Scientist: The target is a tyrosinase copper-binding domain-containing protein from the Colletotrichum acutatum species complex.

Target sequence: MLGTFPFWEWGYDAEDPTLSPLFDGSDTSIGSNGAFVPHEGLEIHQAYTNVTLKLEPGSGGGCVMSGPFSKMTVNLPVVQNTDTPLAADPRCLQRDLNKHVSSRHTTFRNTTLLLTEHNTLESFWGFLNGDDRYINPFELGVHAAGHWQLGGDSGNNFFISPADPAFFLHHSQIDRVYWIWQMLDWENRQDIFGTVTMQNIPPSRNGTLDDLVDLRPLAEPRKLRDLMSTFGIGGSPFCYVYEG

Starting minibinder: SLVEVVILDGGKRLRIEVDEDDDNTEEIRKALVEPFGAESDYSPELTEAQAAQAAKTLRELLKLYKKIRRRQQ

Modelled complex:
Amino acid sequence: MLGTFPFWEWGYDAEDPTLSPLFDGSDTSIGSNGAFVPHEGLEIHQAYTNVTLKLEPGSGGGCVMSGPFSKMTVNLPVVQNTDTPLAADPRCLQRDLNKHVSSRHTTFRNTTLLLTEHNTLESFWGFLNGDDRYINPFELGVHAAGHWQLGGDSGNNFFISPADPAFFLHHSQIDRVYWIWQMLDWENRQDIFGTVTMQNIPPSRNGTLDDLVDLRPLAEPRKLRDLMSTFGIGGSPFCYVYEG
Amino acid sequence: SLVEVVILDGGKRLRIEVDEDDDNTEEIRKALVEPFGAESDYSPELTEAQAAQAAKTLRELLKLYKKIRRRQQ
């Protein structure tokens, strides 16, 4: 039986992700925040404007202390370059939930603006990903901010990020936001990604044509209810709830 | 369950069909490496380790999610 997959609607947790039932450490959460480890935060160097965006530290920094993933080992090194050797060095799952990132960036407002203010794929993805050719260099896109609000090795490191279950819930939300964006102007936005138009575009990285996966038949019956609940204008909010 | 991995560059994504009872390492490795049509920046050993860890994490998430769904019925 084909099931649906949960997503993390960050807007509910934007004020403070440590207050989320997703991270409360209960048996139905994906684990707690990491234990507190003081640190000075992060600096993000923007690629095209050379602006340095400084992120305040979150409230964790160490191991997830309770809940289903608190005993999971992460067997991935902190990669410094492509030549980093693979070594057996198991560690705990680390998190640094960060309300300074979430309250500013992964809000319902920013998600709504992303959906309503962008008419092209290029503009939409540029803003979503925090590409400073498209977005104010002092802002994060909801994609990048979704990882940085999680923090820790997995939130701050693209190589390690799939070790945290939140990675999958976050990317499910990204896909959901993208699908909603397509549905807001299906006629034109299907053609931009469309099987015909996209198939005729020379692949910049050879994966463009294969990346376009049609989710419409799978998603429409269930995700129309989710779409109604995602709009902060009048919809009912969901975090990771299925509807069968 | 269906899991989609969004690739950060160029708006590309891969769709992965997974099951909590299966080892999904190869499907995840392909999703992390092959959509670009280019080689991964990481060694094959690092890429395989990443996929294995991701598959382990995803299996446990799907089991948890199934548990949550049962309680909500």

Colleague: The structures and the binding outcomes we discuss are all computed, not measured.

Scientist: Is there any binding benefit from E45Y, R69Y and R71S in the binder?

Colleague: None; they are a large predicted liability. These second-helix positions only graze target L86, T4 and T28. Afterward, Y69 brushes target M1 and the others have no steady partner. The binder shifts, losing its R13 salt bridge to target D175 and its V3 packing on target F5, so the damage may be indirect.

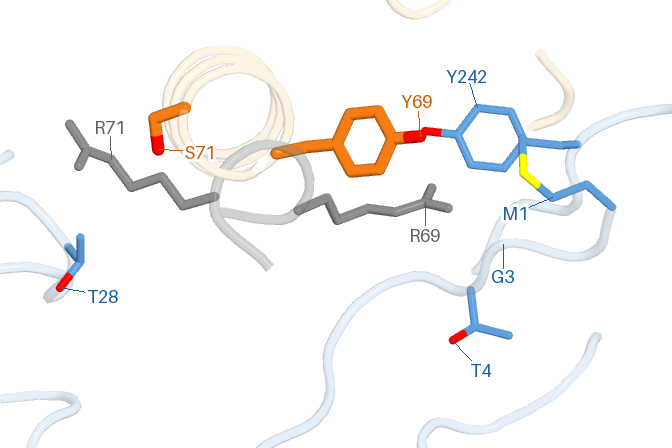
R69Y and R71S near target M1, T4 and T28, with old side chains gray, new ones orange and target residues blue. Only one of the repeated predictions is pictured each time, with dashes for its possible hydrogen bonds; the description keeps to bonds found in a majority of the models.

Scientist: With R15Y, Y42W and T57F, is binding stronger or weaker?

Colleague: Far weaker, by prediction, with no reliable placement on the target. Binder R15 hardly makes contact, but loop residue Y42 rests on target V79 and F159. Helical T57 hydrogen-bonds to the target's A163 backbone and nestles against D164, P165 and F168. Phenylalanine lacks that hydroxyl and may be too bulky, though any of these edits could contribute.

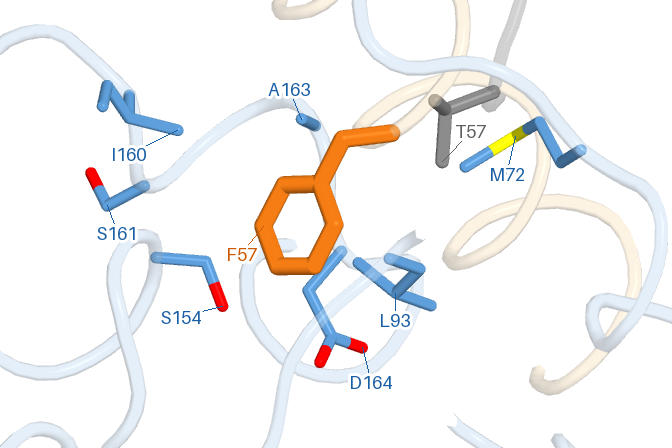
T57F near target A163 and D164, with the mutant laid onto the earlier pose.

Scientist: Rank V6Q, E17D and L58D together against the incumbent, our best design so far.

Colleague: The incumbent is predicted to bind far more strongly, and the mutant finds no convincing pose. Binder strand residues V6 and E17 only skim the target, whereas helical L58 lies against target F5 and F168. Burying a charge among those rings would be costly, making L58D my main suspect.

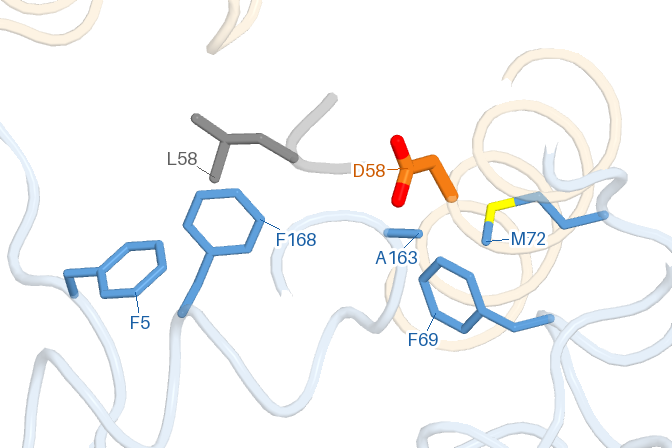
L58D near target F5 and F168, with the mutant laid onto the earlier pose.

Scientist: If G11S, R13K, F36V and L58M were made, would binding suffer?

Colleague: No, it is predicted to hold steady, and the incumbent stays. Binder M58 keeps leucine's contacts with target F5 and F168, as another hydrophobic side chain might. Binder positions 11 and 36 have little contact to lose. K13 gives up arginine's salt bridge to target D175 and packing on Y178, so those look dispensable here.

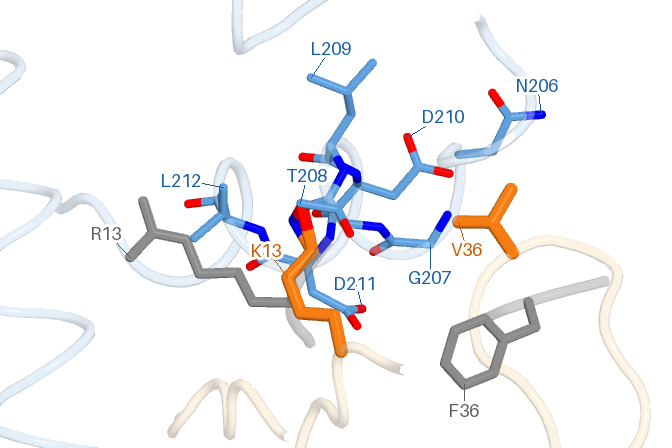
R13K and F36V, with target residues N206 through L212.

Scientist: Do S1A, D9E and K67R impair binding?

Colleague: No, modelled binding is about the same, so none is kept. Binder position 1 stays unengaged, E9 just reaches target W125, H143 and H171, and R67 hydrogen-bonds to the target's D27 backbone. The pose shifts and binder Q50 leaves target P162, perhaps offsetting the gains.

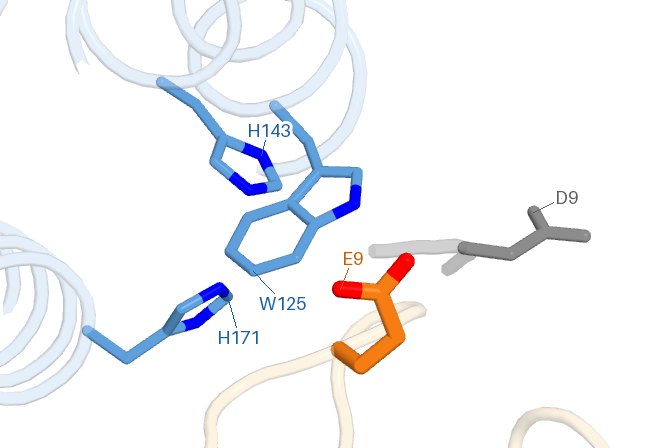
D9E near target W125, H143 and H171, with the old binder laid onto the new pose.

Scientist: Any benefit from S1Q, E39I and A49L?

Colleague: Yes, a predicted benefit, and this mutant becomes the incumbent. Binder positions 1 and 39 had no steady contacts; now Q1 meets target G3, and I39 gives target F158 a hydrophobic partner from the first helix. L49 keeps alanine's contact with target L86, using a larger side chain. The shifted pose also brings binder I7 onto target F168 and H171, and binder D9 onto H171. The edits share the credit.

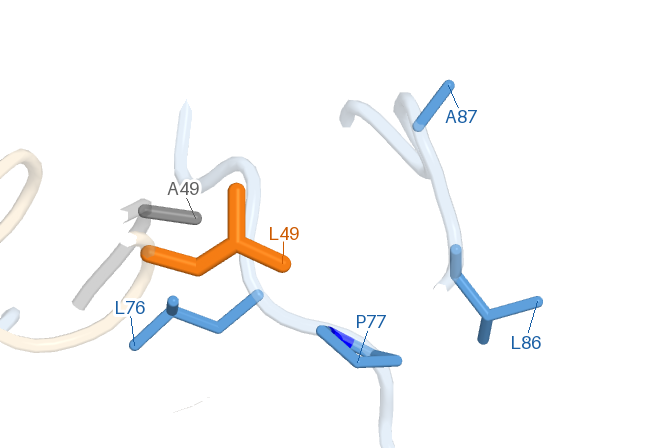
A49L with target L76, P77, L86 and A87.

Scientist: Stronger or weaker with D9E and K12R?

Colleague: Stronger in the prediction, and both carry forward. On the binder's first strand, D9 merely rests against target H171, while the longer E9 hydrogen-bonds to it and touches target F167. Neither lysine nor arginine at binder position 12 makes steady contact, which points toward D9E. Its earlier appearance in a neutral mutant suggests that context matters.

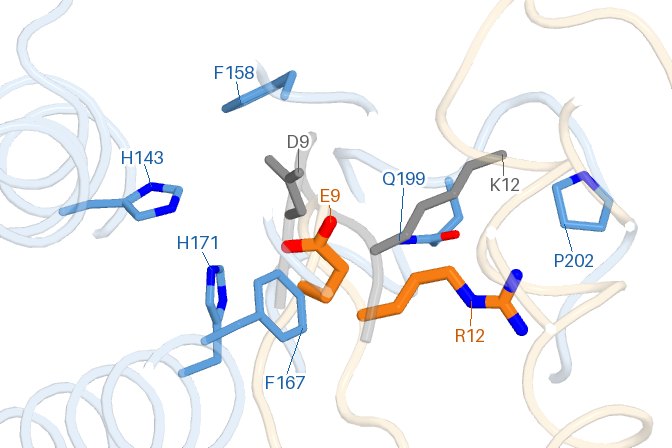
D9E and K12R, with target H143, F158, F167 and H171.

Scientist: Which binds more strongly, the incumbent or a mutant with E17I, P35F, A38I and Y65F?

Colleague: The mutant appears stronger in the model and takes over. Binder F65 gives up tyrosine's hydrogen bond to the target's T4 backbone, but keeps target P6 and adds F5 and L169, a greasy patch suited to a plain ring. Binder I38 gains target Y242, I17 loosens contact with target L2, and F35 has no steady partner. As the pose shifts, binder E9 hydrogen-bonds to target H143. No single edit can be credited.

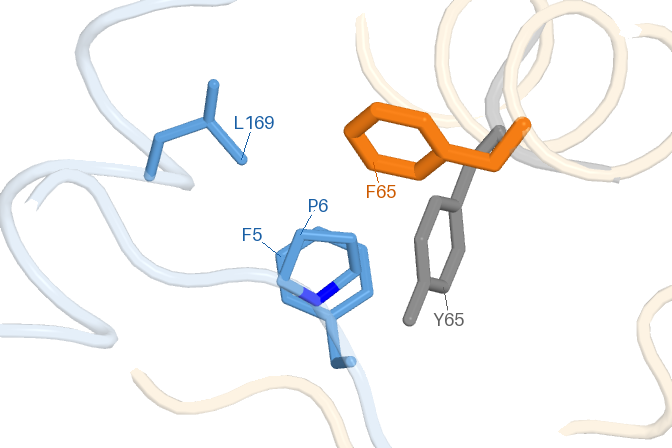
Y65F with target F5, P6 and L169, with the old binder laid onto the new pose.

Scientist: Would binding suffer with R12Q and E60L?

Colleague: No, the prediction is about level, and the incumbent stands. Binder R12 now touches target G244, a contact Q12 loses. In the second helix, L60 keeps glutamate's packing on target F69 and adds M72, but the extra hydrophobic contact brings no net gain in this pairing.

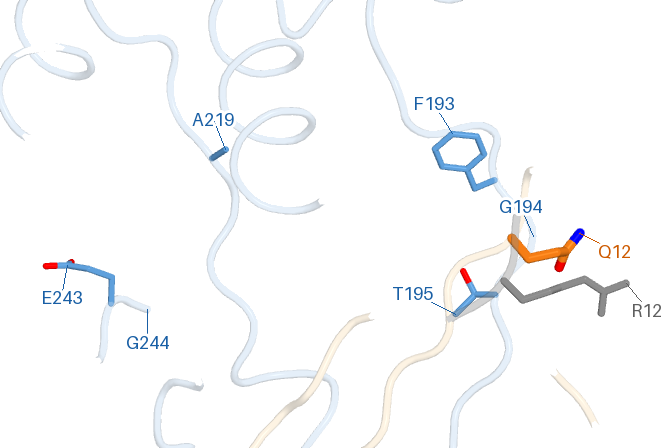
R12Q with target F193, G194, E243 and G244.

Scientist: Do I16K, I17V and F35L impair binding?

Colleague: Yes, predicted binding falls sharply. On the binder's second strand, K16 loses isoleucine's faint contact with target C239, while V17 settles against target L2. Binder position 35 remains unengaged. The pose shifts, and binder E9 leaves target F158. These modest changes don't explain so large a drop.

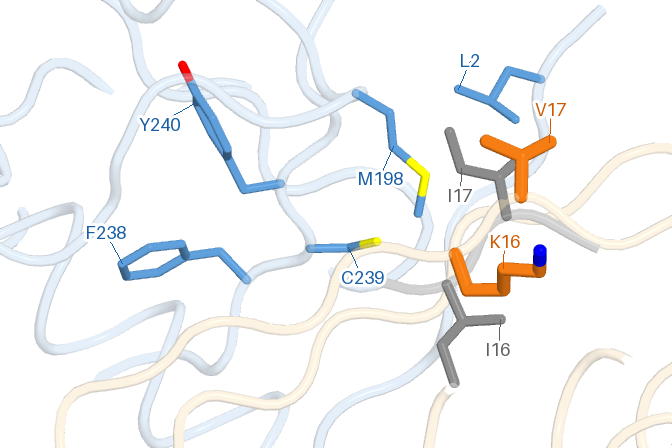
I17V and I16K, with target L2, F238, C239 and Y240.

Scientist: Any benefit from I16L, I28L and I38A?

Colleague: No predicted benefit and no harm, so we keep the incumbent. Binder A38 loses target Y242, suggesting that contact is optional, and position 28 has no steady partner either way. Binder L16 loses target C239 just as K16 did, so that loss alone is unlikely to explain the previous drop. Lysine might instead disturb the binder's own packing.

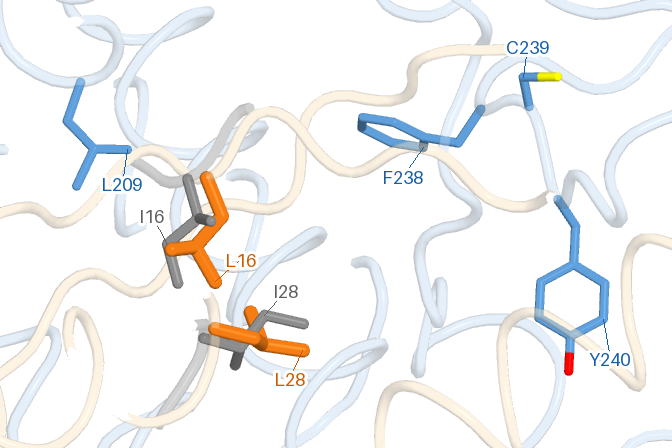
I16L and I28L, with target L209, F238, C239 and Y240.

Scientist: Is binding stronger or weaker with R12Y, L14Q, I28T and L61N?

Colleague: Much weaker, as modelled. Binder L61 covers target F69, P165 and F168, whereas the polar N61 retains only F69. On the binder's second strand, Q14 loses leucine's contact with target Y240. Binder Y12 leaves target G244, and T28 stays unengaged. Lost hydrophobic packing at 14 and 61 is a plausible cause.

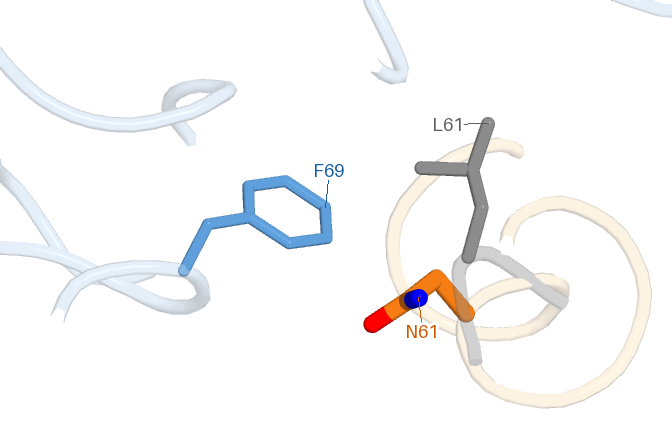
L61N beside target F69, with the old binder laid onto the new pose.

Scientist: Rank R12K, R13E, L61M and L62Y together against the incumbent.

Colleague: The incumbent is predicted to be far stronger. Binder E13 replaces the salt bridge to target D175 with a nearby like charge. Since the K13 mutant tolerated losing that bridge, repulsion may be the problem. Binder M61 keeps leucine's partners and adds target F5 and L169, Y62 stays on target F5, and K12 leaves target G244. Crowding from the larger helix residues could also contribute.

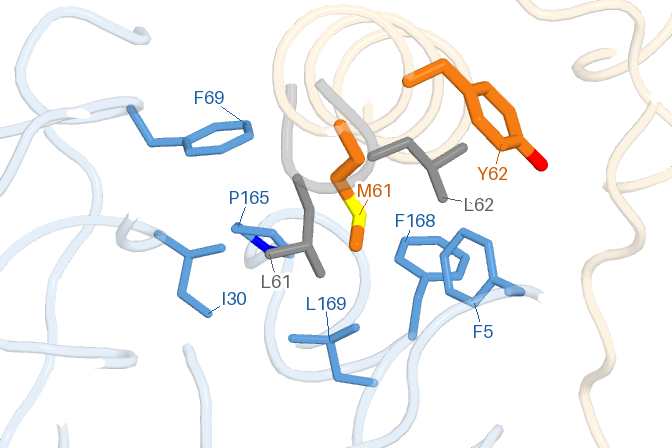
L61M and L62Y, with target F5, F69, P165, F168 and L169.

Scientist: If we made L2Y, R12K and D22L, would binding suffer?

Colleague: No, it is expected to hold, and the incumbent remains. Binder Y2 keeps the backbone hydrogen bond to target G3, adds one to M1, and lies against target L2. Binder K12 again leaves target G244, and loop position 22 stays unengaged. Elsewhere, binder Q50 and K56 lose hydrogen bonds to target F158 and T73, possibly cancelling the gains.

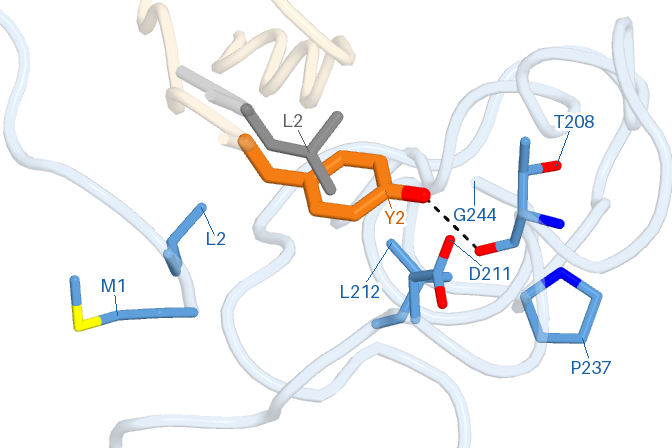
L2Y with target M1 and L2.

Scientist: Do L8H, E9L, R12Q and Q50I impair binding?

Colleague: No, predicted binding is intact, though not enough better to change the incumbent. Binder H8 stays on target W125 and D175, trades I174 for Y178, and hydrogen-bonds to D175. Binder L9 loses the bond to target H143 but packs against F167 and H171. Binder I50 still touches target F159 without glutamine's hydrogen bonds, and Q12 leaves target G244. Gains and losses seem to balance.

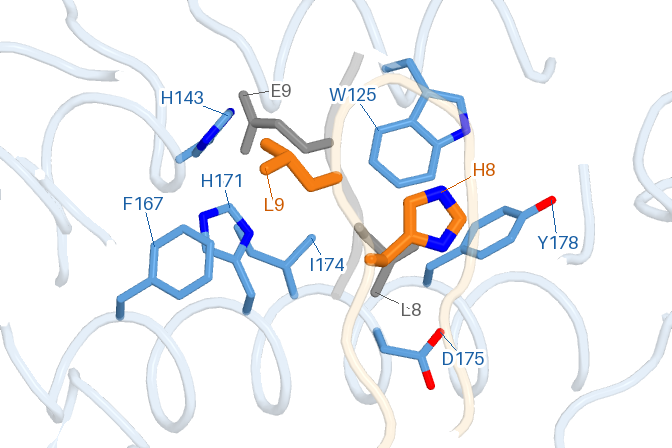
L8H and E9L, with target W125, H143, F167, H171 and D175.

Scientist: Any benefit from V3P, I28K, L58Q and L62M?

Colleague: None; the predicted loss is large. Binder P3 loses valine's contact with target G3, and the neighboring backbone hydrogen bond goes too, consistent with proline distorting the strand. Binder Q58 keeps target F168 but trades F5 for F238, M62 only grazes target F5, and K28 has no steady partner. With binder V5 also pulling away, target F5 loses much of its hydrophobic cover, a likely contributor.

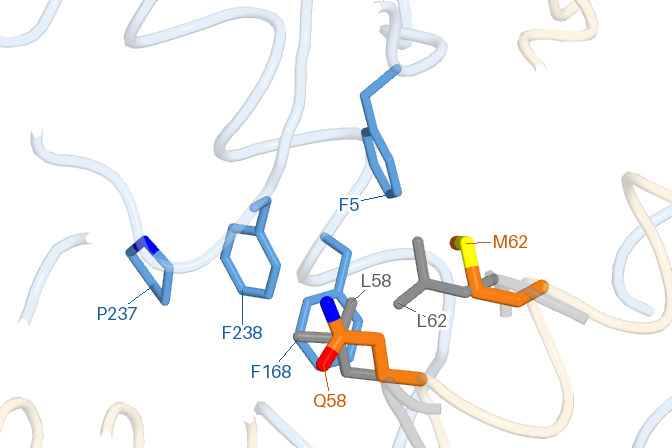
L58Q and L62M, with target F5, F168, P237 and F238.

Scientist: Stronger or weaker with V5H, R15P, D22Y and E34K?

Colleague: Far weaker by prediction, and in a different pose. Binder H5 loses valine's packing on target F5. Binder R15 only skims target D175 and E243, among others, but proline there removes a backbone hydrogen-bond donor and may disrupt the second strand. Binder K34 gains firmer contact with target Y240, and Y22 stays unengaged. I suspect the strand edits, though neither is isolated.

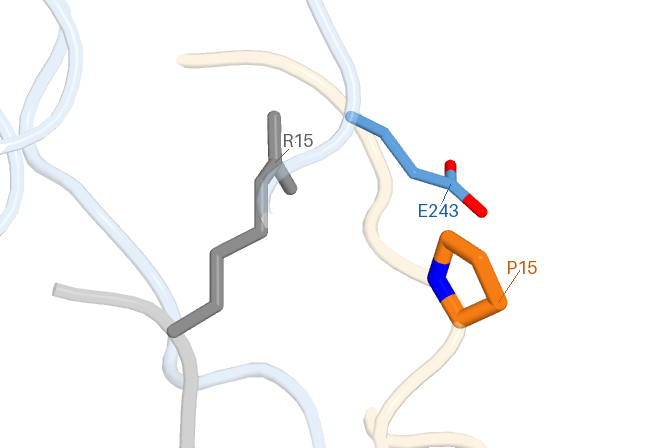
R15P near target E243, with the old binder laid onto the new pose.

Scientist: Which design is best overall?

Colleague: The one carrying S1Q, E39I and A49L, then D9E and K12R, then E17I, P35F, A38I and Y65F. It has a confidently modelled interface and is predicted to bind far better than the start.

Final sequence: QLVEVVILEGGRRLRIIVDEDDDNTEEIRKALVEFFGIISDYSPELTELQAAQAAKTLRELLKLFKKIRRRQQ

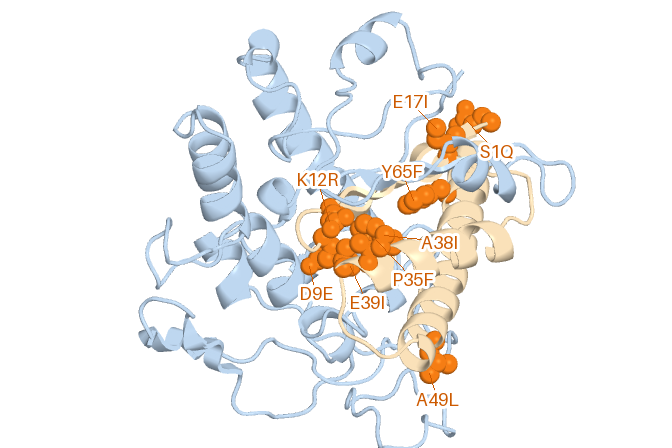
The whole final complex, with the target pale blue, the binder pale orange and side chains that differ from the start as orange spheres.

Scientist: What does this target want from a binder?

Colleague: The predictions favor hydrophobic cover over target F5, F69, P165, F168 and L169, supplied by binder V5, L58, L61, L62 and F65. Methionine also appears acceptable at 58. Binder F36, I39, Y42 and L46 cover target F158 and F159, with L49 on target L86. Binder Q53, K56 and the compact T57 supply hydrogen bonds to the target backbone at T73, N75 and A163.

Along the strands, they favor backbone pairing with target G3, hydrophobic binder residues at 7 and 14, and glutamate at 9 reaching target H143, although a mutant with leucine there holds level. Binder positions 8, 12, 38, 50 and 60 show some latitude.

They disfavor polar or charged residues at binder positions 5, 14, 16, 58 and 61, an acid at 13 facing target D175, a bulky ring at 57, and proline in the strands. Each warning is an inference, because every mutant combines several edits.